# Mutating an antibody Fv against a bacterial cupin

The target is a bacterial Cupin 2 conserved barrel domain-containing protein.

Target sequence: MLETAFNLTQSEVKLVENVLNRDHIQINHMILNQGEALPEHYANSNVYMVVLKGNLNLTLEEETARDYTAGHLVEIPFNLKMNVRNISQPTLELMVIKAPHPDKYPGEQGKSV

Starting antibody Fv, numbered sequentially along each chain: VH: QVQLVQSGAEVKKPGSSVKVSCKASGGSINKLIISWVRQAPGQGLEWMGWIIPKFGLTNYAQKFQGRVIITADESSNTAYMELNSLKSEDTAVYYCAKDINQVKDYPSPPEITGFDIWGQGTMVTVSS VL: DIVLTQTPLSLPVSLGDQASISCRSSQSLVDYEANYMLHWYLQKPGQSPKLLIYKASNRASGVPDRFSGSGSGTDFTLKISRVEAEDLGVYFCSQTYDYERITFGAGTKLELK

Predicted structure:
Amino acid sequence: MLETAFNLTQSEVKLVENVLNRDHIQINHMILNQGEALPEHYANSNVYMVVLKGNLNLTLEEETARDYTAGHLVEIPFNLKMNVRNISQPTLELMVIKAPHPDKYPGEQGKSV
Amino acid sequence: QVQLVQSGAEVKKPGSSVKVSCKASGGSINKLIISWVRQAPGQGLEWMGWIIPKFGLTNYAQKFQGRVIITADESSNTAYMELNSLKSEDTAVYYCAKDINQVKDYPSPPEITGFDIWGQGTMVTVSS
Amino acid sequence: DIVLTQTPLSLPVSLGDQASISCRSSQSLVDYEANYMLHWYLQKPGQSPKLLIYKASNRASGVPDRFSGSGSGTDFTLKISRVEAEDLGVYFCSQTYDYERITFGAGTKLELK
Repeated sequence: MLETAFNLTQSEVKLVENVLNRDHIQINHMILNQGEALPEHYANSNVYMVVLKGNLNLTLEEETARDYTAGHLVEIPFNLKMNVRNISQPTLELMVIKAPHPDKYPGEQGKSV
Repeated sequence: QVQLVQSGAEVKKPGSSVKVSCKASGGSINKLIISWVRQAPGQGLEWMGWIIPKFGLTNYAQKFQGRVIITADESSNTAYMELNSLKSEDTAVYYCAKDINQVKDYPSPPEITGFDIWGQGTMVTVSS
Repeated sequence: DIVLTQTPLSLPVSLGDQASISCRSSQSLVDYEANYMLHWYLQKPGQSPKLLIYKASNRASGVPDRFSGSGSGTDFTLKISRVEAEDLGVYFCSQTYDYERITFGAGTKLELK
């Protein structure tokens, strides 16, 4: 086969999984149940969030939180503070794309000792 | 290999303060993320806070907020932990430790994973 | 704060035994990069703690392969395939999922019976 297919895990509980890891792109899949969130963090690359199901409640820096429903793609530049939450729906499902892979973001950023 | 060497044991009275030093060698403290962890006699480990010396960024455990001050001095390659208003319950061995991850080029929340290099510990005894 | 519950608190063994230590978290430790932010330390009497395992399953530099970590979400295990005398001491789990409120388990003492 010329293509490679990847299965997304189905889960009744919180899930964060790496689907694809390449130098130029990382793709994660996430499931958050109602009331769940990711820890507060800064975007470690250019981030693209695709809402597959539910409603993404997103706070960037000190701005007012915004909601995005299924079908939205949200672009988040490198190094913005992020709070990702599922406030209102039984399930939030996201594809989270980072380009390039965070470990390959230009400069000396992100390297571990 | 980075090494962390701490100041010597101290005996303090209740209500006083202590300042423990943690000198780095084999690398610049500005490449490190430094945490302070204490251990009361016969007890477990308790995280107190971290510092990213390169950016002067600190974060303190809620229990110690208002009593702990963590600082660093690039010129002496040394981190410090000061604990104020000492009580007998503060009697413990105080450790500094560096995170396995290197500090990032830009100010951001650190990626903190695990403490791979520890100082030898400093016994602080608080008694009247 | 995230509470880490270790079991057992004391584990008597004979040299050569397999040992297994559990750490249960009060909430999921999966972060936004699909890492399980649960780490294991060994503290021998009179010594500073030593990092054994980070991110649930990665051995730190210089740690023998008889040590292995596993688990996901809230349930984590440290295994020693064949206990040696140098392995005796107190094992702590720690979480950095909440890097603003880092916590440790109470410890598990591995001792000769």

All structures and binding changes described here are computational predictions, not experimental observations.

## Round 1: heavy-chain K54R

Should you expect heavy-chain K54R to boost binding?

Prediction: No, expect essentially no change.

Heavy-chain Lys54 lies in CDR-H2 and makes no lasting contact with the target. Arginine keeps the positive charge and finds no partner either, which probably explains the indifference. The starting design remains the parent, the best design so far and the base for the next mutation.

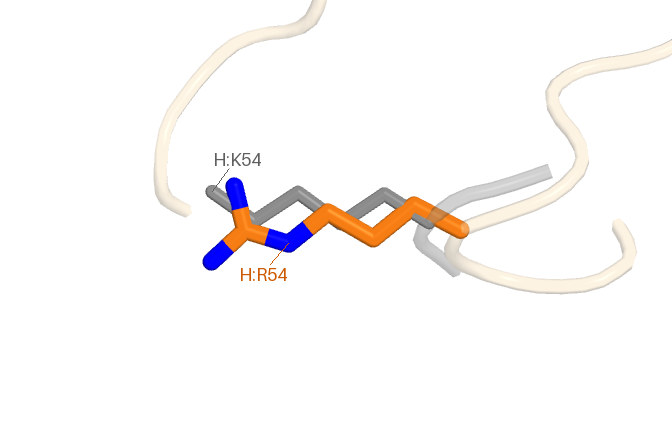
Heavy-chain K54R, with the old side chain in gray and the new one in orange; target residues are blue in close-ups, but none is near enough to appear here. Each close-up shows one of several predicted models, with close polar atoms joined by dashes; the text follows the consensus of the predictions, so the two can differ.

## Round 2: light-chain D31L

Does light-chain D31L reduce the antibody's predicted affinity for the target?

Prediction: Yes, computed affinity falls sharply.

Light-chain Asp31, in CDR-L1, only grazes target Val16. With leucine, the antibody cannot be placed reliably on the target, so there are no new contacts to interpret. Such a faint contact does not explain so large a loss. One possibility is that the small, charged aspartate supports the shape of its loop. The mutation is discarded.

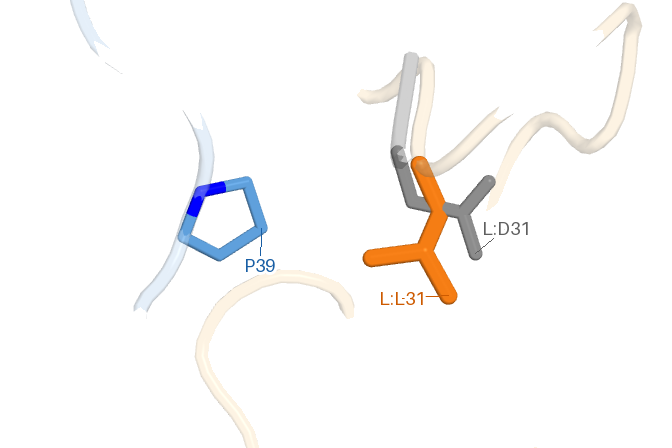
Light-chain D31L overlaid on the parent's pose, with target Pro39.

## Round 3: heavy-chain I100M

Which label fits heavy-chain I100M: beneficial, detrimental or neutral?

Prediction: Neutral.

Heavy-chain Ile100, in CDR-H3, rests against target Val113, and methionine does the same. A branched hydrophobic side chain gives way to a more flexible one, and the valine appears to accept either as a neighbour. The parent keeps isoleucine.

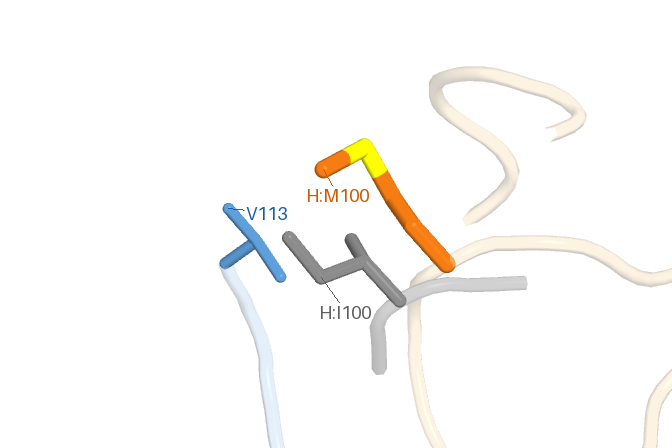
Heavy-chain I100M beside target Val113.

## Round 4: light-chain A34P

What outcome do you predict for complex formation with light-chain A34P?

Prediction: Complex formation is expected to be strongly disfavoured.

Light-chain Ala34, in CDR-L1, sits against target Val16 and Glu17. The proline variant yields no trustworthy model of the complex. Proline restricts the backbone and removes its amide hydrogen, so it may distort a loop that lies close against the target. Alanine stays.

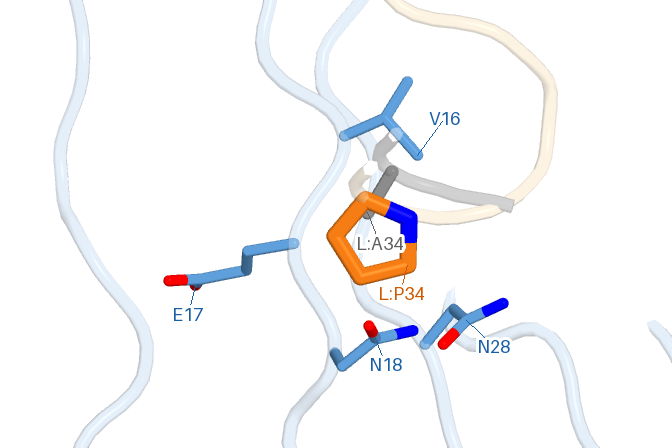
Light-chain A34P superimposed on the parent's pose, with target Val16, Glu17, Asn18 and Asn28.

## Round 5: heavy-chain K98F

Would you expect heavy-chain K98F to strengthen binding?

Prediction: No, modelled binding stays about the same.

Heavy-chain Lys98 sits at the base of CDR-H3. Replacing a positive charge with an aromatic ring is a substantial chemical change, but neither side chain engages the target consistently, so the difference seems not to reach the interface. The parent is unchanged.

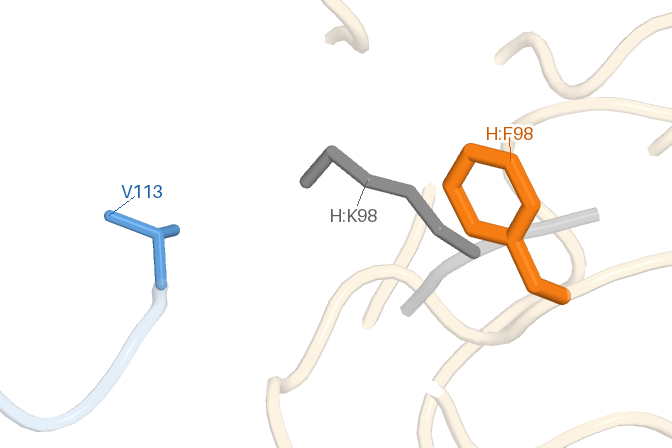
Heavy-chain K98F, shown with target Val113.

## Round 6: heavy-chain P110D

Does heavy-chain P110D lower the computed affinity?

Prediction: No, affinity is predicted to increase.

Heavy-chain Pro110, in CDR-H3, has no stable target contact, whereas aspartate lies against target His41. The interface also shifts elsewhere: the backbone of light-chain Tyr32 gains a hydrogen bond to target Asn28, while heavy-chain Ser108 and Pro109 lose their packing against target Tyr42.

A carboxylate is a plausible neighbour for a polar histidine ring, and removing proline frees the backbone. Either effect could contribute, and this round does not separate them. Heavy-chain P110D is carried forward in the new parent.

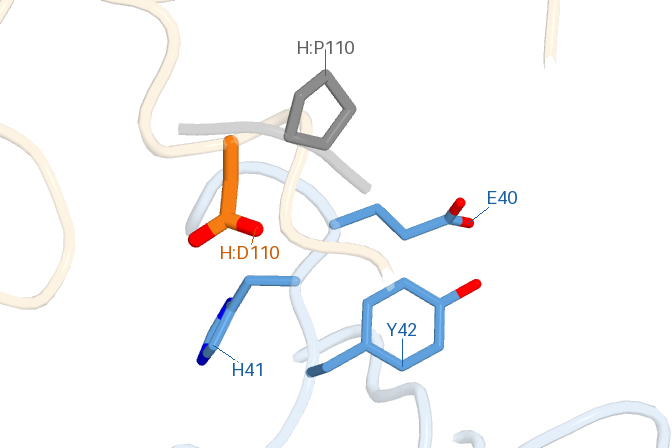
Heavy-chain P110D, with the earlier antibody laid onto the new pose, near target Glu40, His41 and Tyr42.

## Round 7: heavy-chain I100W

Is heavy-chain I100W beneficial, detrimental or neutral?

Prediction: Neutral.

Unlike heavy-chain Ile100, the bulky tryptophan does not stay in contact with target Val113. Heavy-chain Asn101 also loses its packing against target Ser112 and its hydrogen bond to the Val113 backbone, and light-chain Tyr32 parts from target Leu38. Meanwhile, heavy-chain Pro109 regains target Tyr42.

The gain may offset the losses, or these contacts at the target's tail may contribute little. Together with the methionine result, this suggests a tolerant position. The mutation is not kept.

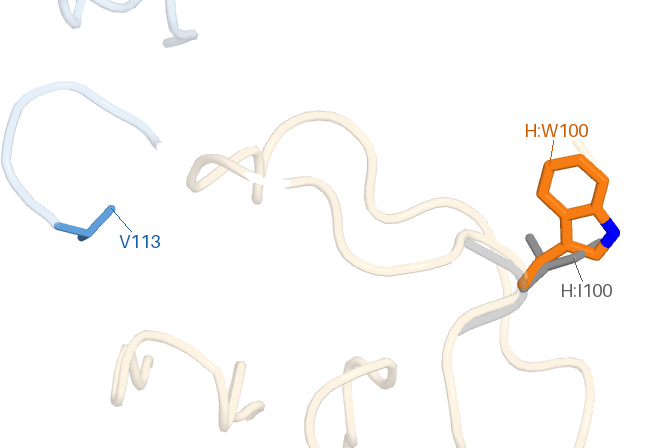
Heavy-chain I100W, shown with target Val113.

## Round 8: light-chain V30I

Should you expect tighter binding from light-chain V30I?

Prediction: Yes, a boost is expected.

Light-chain Val30, in CDR-L1, nestles against target Lys14 and Val16. Isoleucine keeps these partners, and its extra carbon may fit more snugly against the valine and the hydrocarbon stem of the lysine.

Other adjustments could also matter. Heavy-chain Pro109 picks up target Tyr42, and light-chain Tyr99 moves its hydrogen bond from the backbone of target Glu40 to the side chain. Light-chain Tyr32 and Ala34 lose contact with target Leu38 and Glu17, respectively. Light-chain V30I joins heavy-chain P110D in the parent.

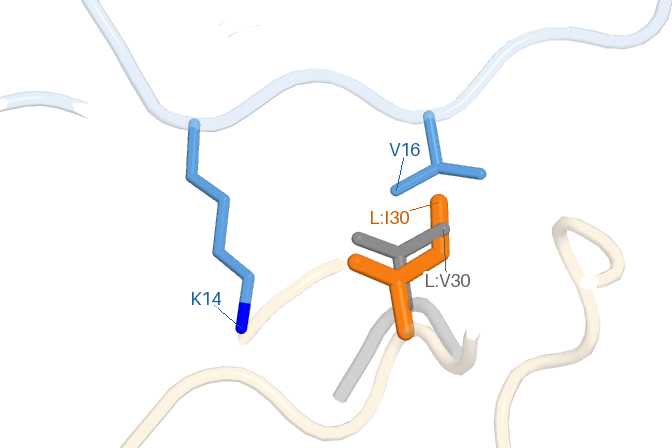
Light-chain V30I beside target Lys14 and Val16.

## Round 9: heavy-chain D105G

Does heavy-chain D105G weaken the modelled affinity?

Prediction: No, modelled affinity holds steady.

Heavy-chain Asp105, in CDR-H3, touches target Glu108 and Gln109 and hydrogen-bonds to the Glu108 backbone. It also brings its negative charge close to that glutamate's own. Glycine only brushes target Glu108. Removing the side chain sacrifices useful contacts but relieves a repulsion, and the effects may roughly cancel. The parent retains aspartate.

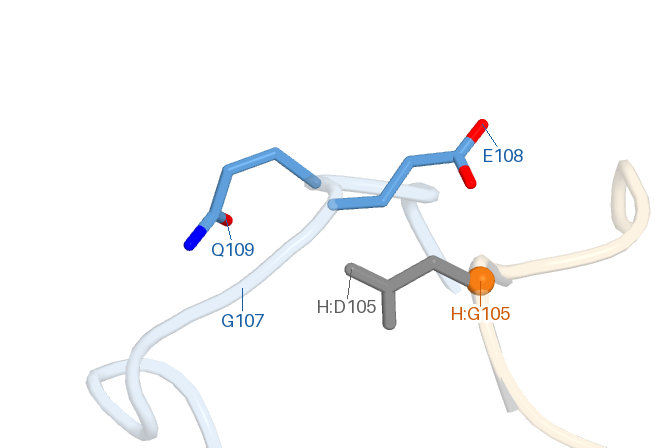
Heavy-chain D105G with target Gly107, Glu108 and Gln109.

## Round 10: light-chain D31W

How do you predict light-chain D31W affects complex formation?

Prediction: The modelled complex becomes far less favourable.

In this parent, light-chain Asp31 has only glancing contact with target Val16 and Pro39. Tryptophan, like leucine earlier, leaves the antibody without a dependable placement. The contacts again offer little explanation, but the shared result suggests that CDR-L1 needs the small size, polarity or charge of aspartate here. The mutation is dropped.

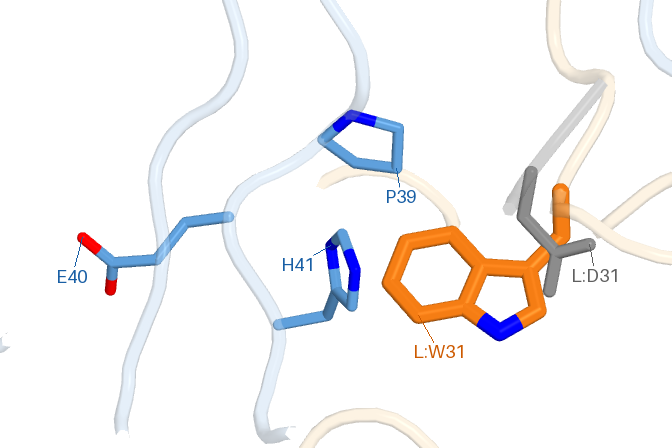
Light-chain D31W overlaid on the parent's pose, with target Pro39, Glu40 and His41.

## Round 11: light-chain E100K

How would you label light-chain E100K: beneficial, detrimental or neutral?

Prediction: Beneficial.

Light-chain Glu100, in CDR-L3, holds a negative charge near target Glu40. Lysine reverses that charge and forms a salt bridge with the same residue. Turning repulsion into attraction is the likeliest reason for the gain, although heavy-chain Tyr106 also comes to rest against target Glu108. The parent now carries heavy-chain P110D and light-chain V30I/E100K.

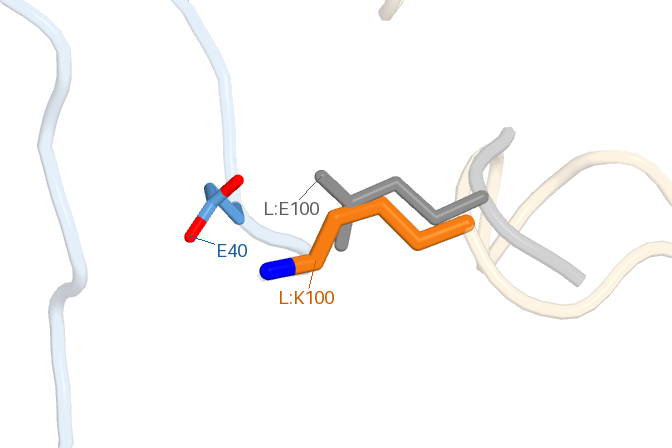
Light-chain E100K beside target Glu40.

## Round 12: heavy-chain K54R

Should you expect heavy-chain K54R to boost binding in the current parent?

Prediction: No, expect about the same binding.

As in round 1, neither lysine nor arginine holds a target contact from this CDR-H2 position. Elsewhere, heavy-chain Lys104 loses its hydrogen bond to target Ser112, and heavy-chain Tyr106 loses its packing against target Glu108, at no evident cost. Lysine stays in the parent.

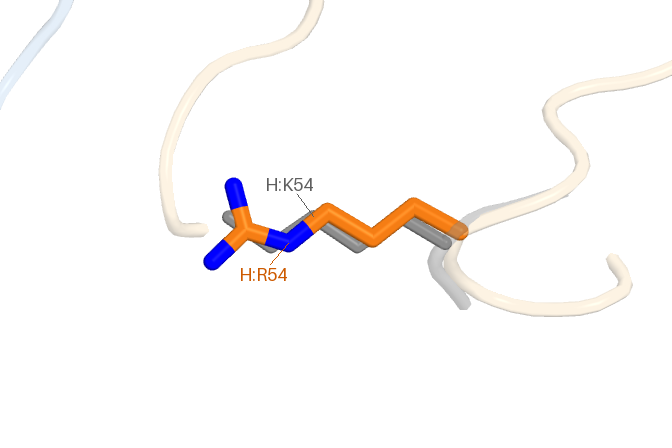
Heavy-chain K54R, with no target residue close enough to be drawn.

## Round 13: light-chain E33D

Does light-chain E33D reduce predicted affinity?

Prediction: No, computed affinity is largely unchanged.

Light-chain Glu33, in CDR-L1, forms a salt bridge with target Lys98 and hydrogen bonds with target Gln26 and Asn44. The shorter aspartate keeps the links to Lys98 and Asn44 but loses Gln26, while the backbone of light-chain Tyr32 gains a hydrogen bond to target Asn28. Either acid seems able to serve this polar patch. The parent keeps glutamate.

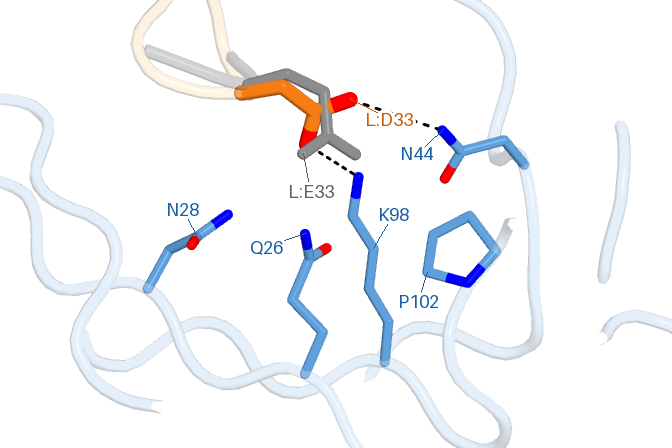
Light-chain E33D among target Gln26, Asn28, Asn44, Lys98 and Pro102.

## Round 14: light-chain Y32L

What do you predict light-chain Y32L does to complex formation?

Prediction: Complex formation is computed to be heavily disfavoured.

Light-chain Tyr32, in CDR-L1, leans against target His41. With leucine, the arrangement of the complex is too uncertain to assign contacts. Leucine is hydrophobic but lacks tyrosine's flat ring and hydroxyl group, so it may fail to reproduce the fit beside the histidine. Tyrosine is retained.

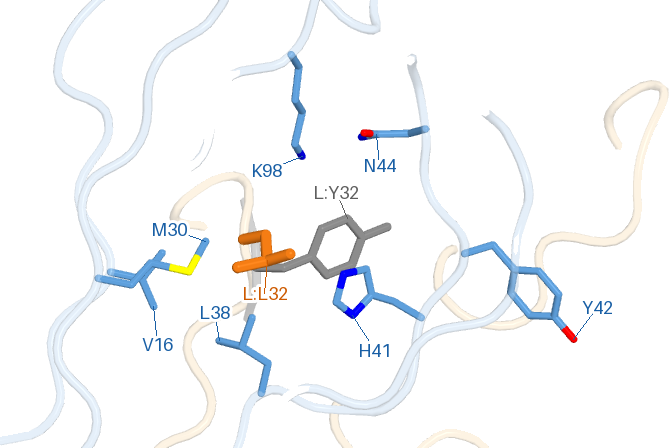
Light-chain Y32L superimposed on the parent's pose, with target Val16, Met30, Leu38, His41, Tyr42, Asn44 and Lys98.

## Round 15: heavy-chain P109F

Is heavy-chain P109F best described as beneficial, detrimental or neutral?

Prediction: Detrimental, by a wide margin.

Heavy-chain Pro109, in CDR-H3, lies against target Tyr42, and phenylalanine keeps that contact. Nearby, however, hydrogen bonds disappear between heavy-chain Lys104 and target Ser112, and between the heavy-chain Pro107 backbone and target Asn79. Light-chain Ala34 gains contact with target Glu17, and light-chain Tyr99 bonds to the target Glu40 backbone, apparently without compensating.

Proline's compact, rigid ring may help position the rest of CDR-H3, a job that touching the same partner does not replace. The mutation is discarded.

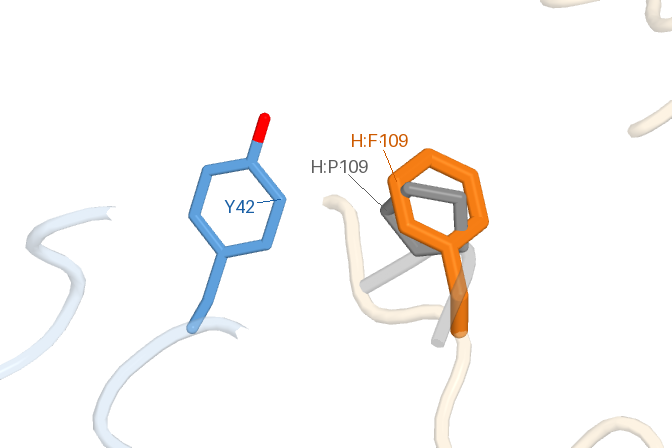
Heavy-chain P109F beside target Tyr42.

## Heavy-chain P110D with light-chain V30I/E100K

The best design overall is the parent established in round 11. It is predicted to bind far better than the starting antibody, and its interface is modelled with confidence.

Final sequence: VH: QVQLVQSGAEVKKPGSSVKVSCKASGGSINKLIISWVRQAPGQGLEWMGWIIPKFGLTNYAQKFQGRVIITADESSNTAYMELNSLKSEDTAVYYCAKDINQVKDYPSPDEITGFDIWGQGTMVTVSS VL: DIVLTQTPLSLPVSLGDQASISCRSSQSLIDYEANYMLHWYLQKPGQSPKLLIYKASNRASGVPDRFSGSGSGTDFTLKISRVEAEDLGVYFCSQTYDYKRITFGAGTKLELK

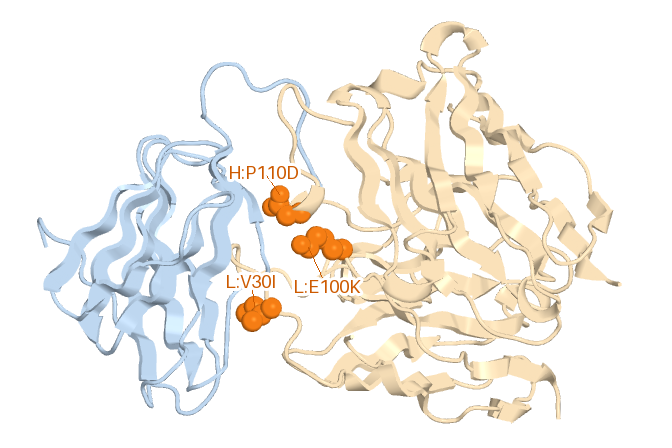
The whole final complex, with the target in pale blue, the antibody in pale orange, and heavy-chain P110D and light-chain V30I/E100K as orange spheres.

## What this target wants from a binder

In light-chain CDR-L1, the predictions favour isoleucine over valine at position 30, against target Lys14 and Val16. They also favour tyrosine at 32 beside target His41, either acid at 33 for target Lys98 and Asn44, and alanine over proline at 34. In CDR-L3, they favour a positive charge at light-chain 100, opposite target Glu40. Light-chain Tyr97 and Tyr99 add hydrogen bonds to target Lys14 and Glu40, respectively, although no mutation tests their importance.

In heavy-chain CDR-H3, the predictions favour proline at 109 against target Tyr42 and aspartate at 110 against target His41. Untested contacts extend this surface: heavy-chain Lys104 pairs with target Glu108, and heavy-chain Tyr106 lies against target Phe78, Asn79 and Glu108. Heavy-chain positions 54, 98, 100 and 105 accept the replacements tried without clear benefit.

The predictions argue against larger hydrophobic residues at light-chain 31, leucine at light-chain 32, proline at light-chain 34, phenylalanine at heavy-chain 109, and an acid facing target Glu40. Overall, they favour matching local charges and making only conservative changes in CDR-L1, where even a residue with little target contact can be costly to replace.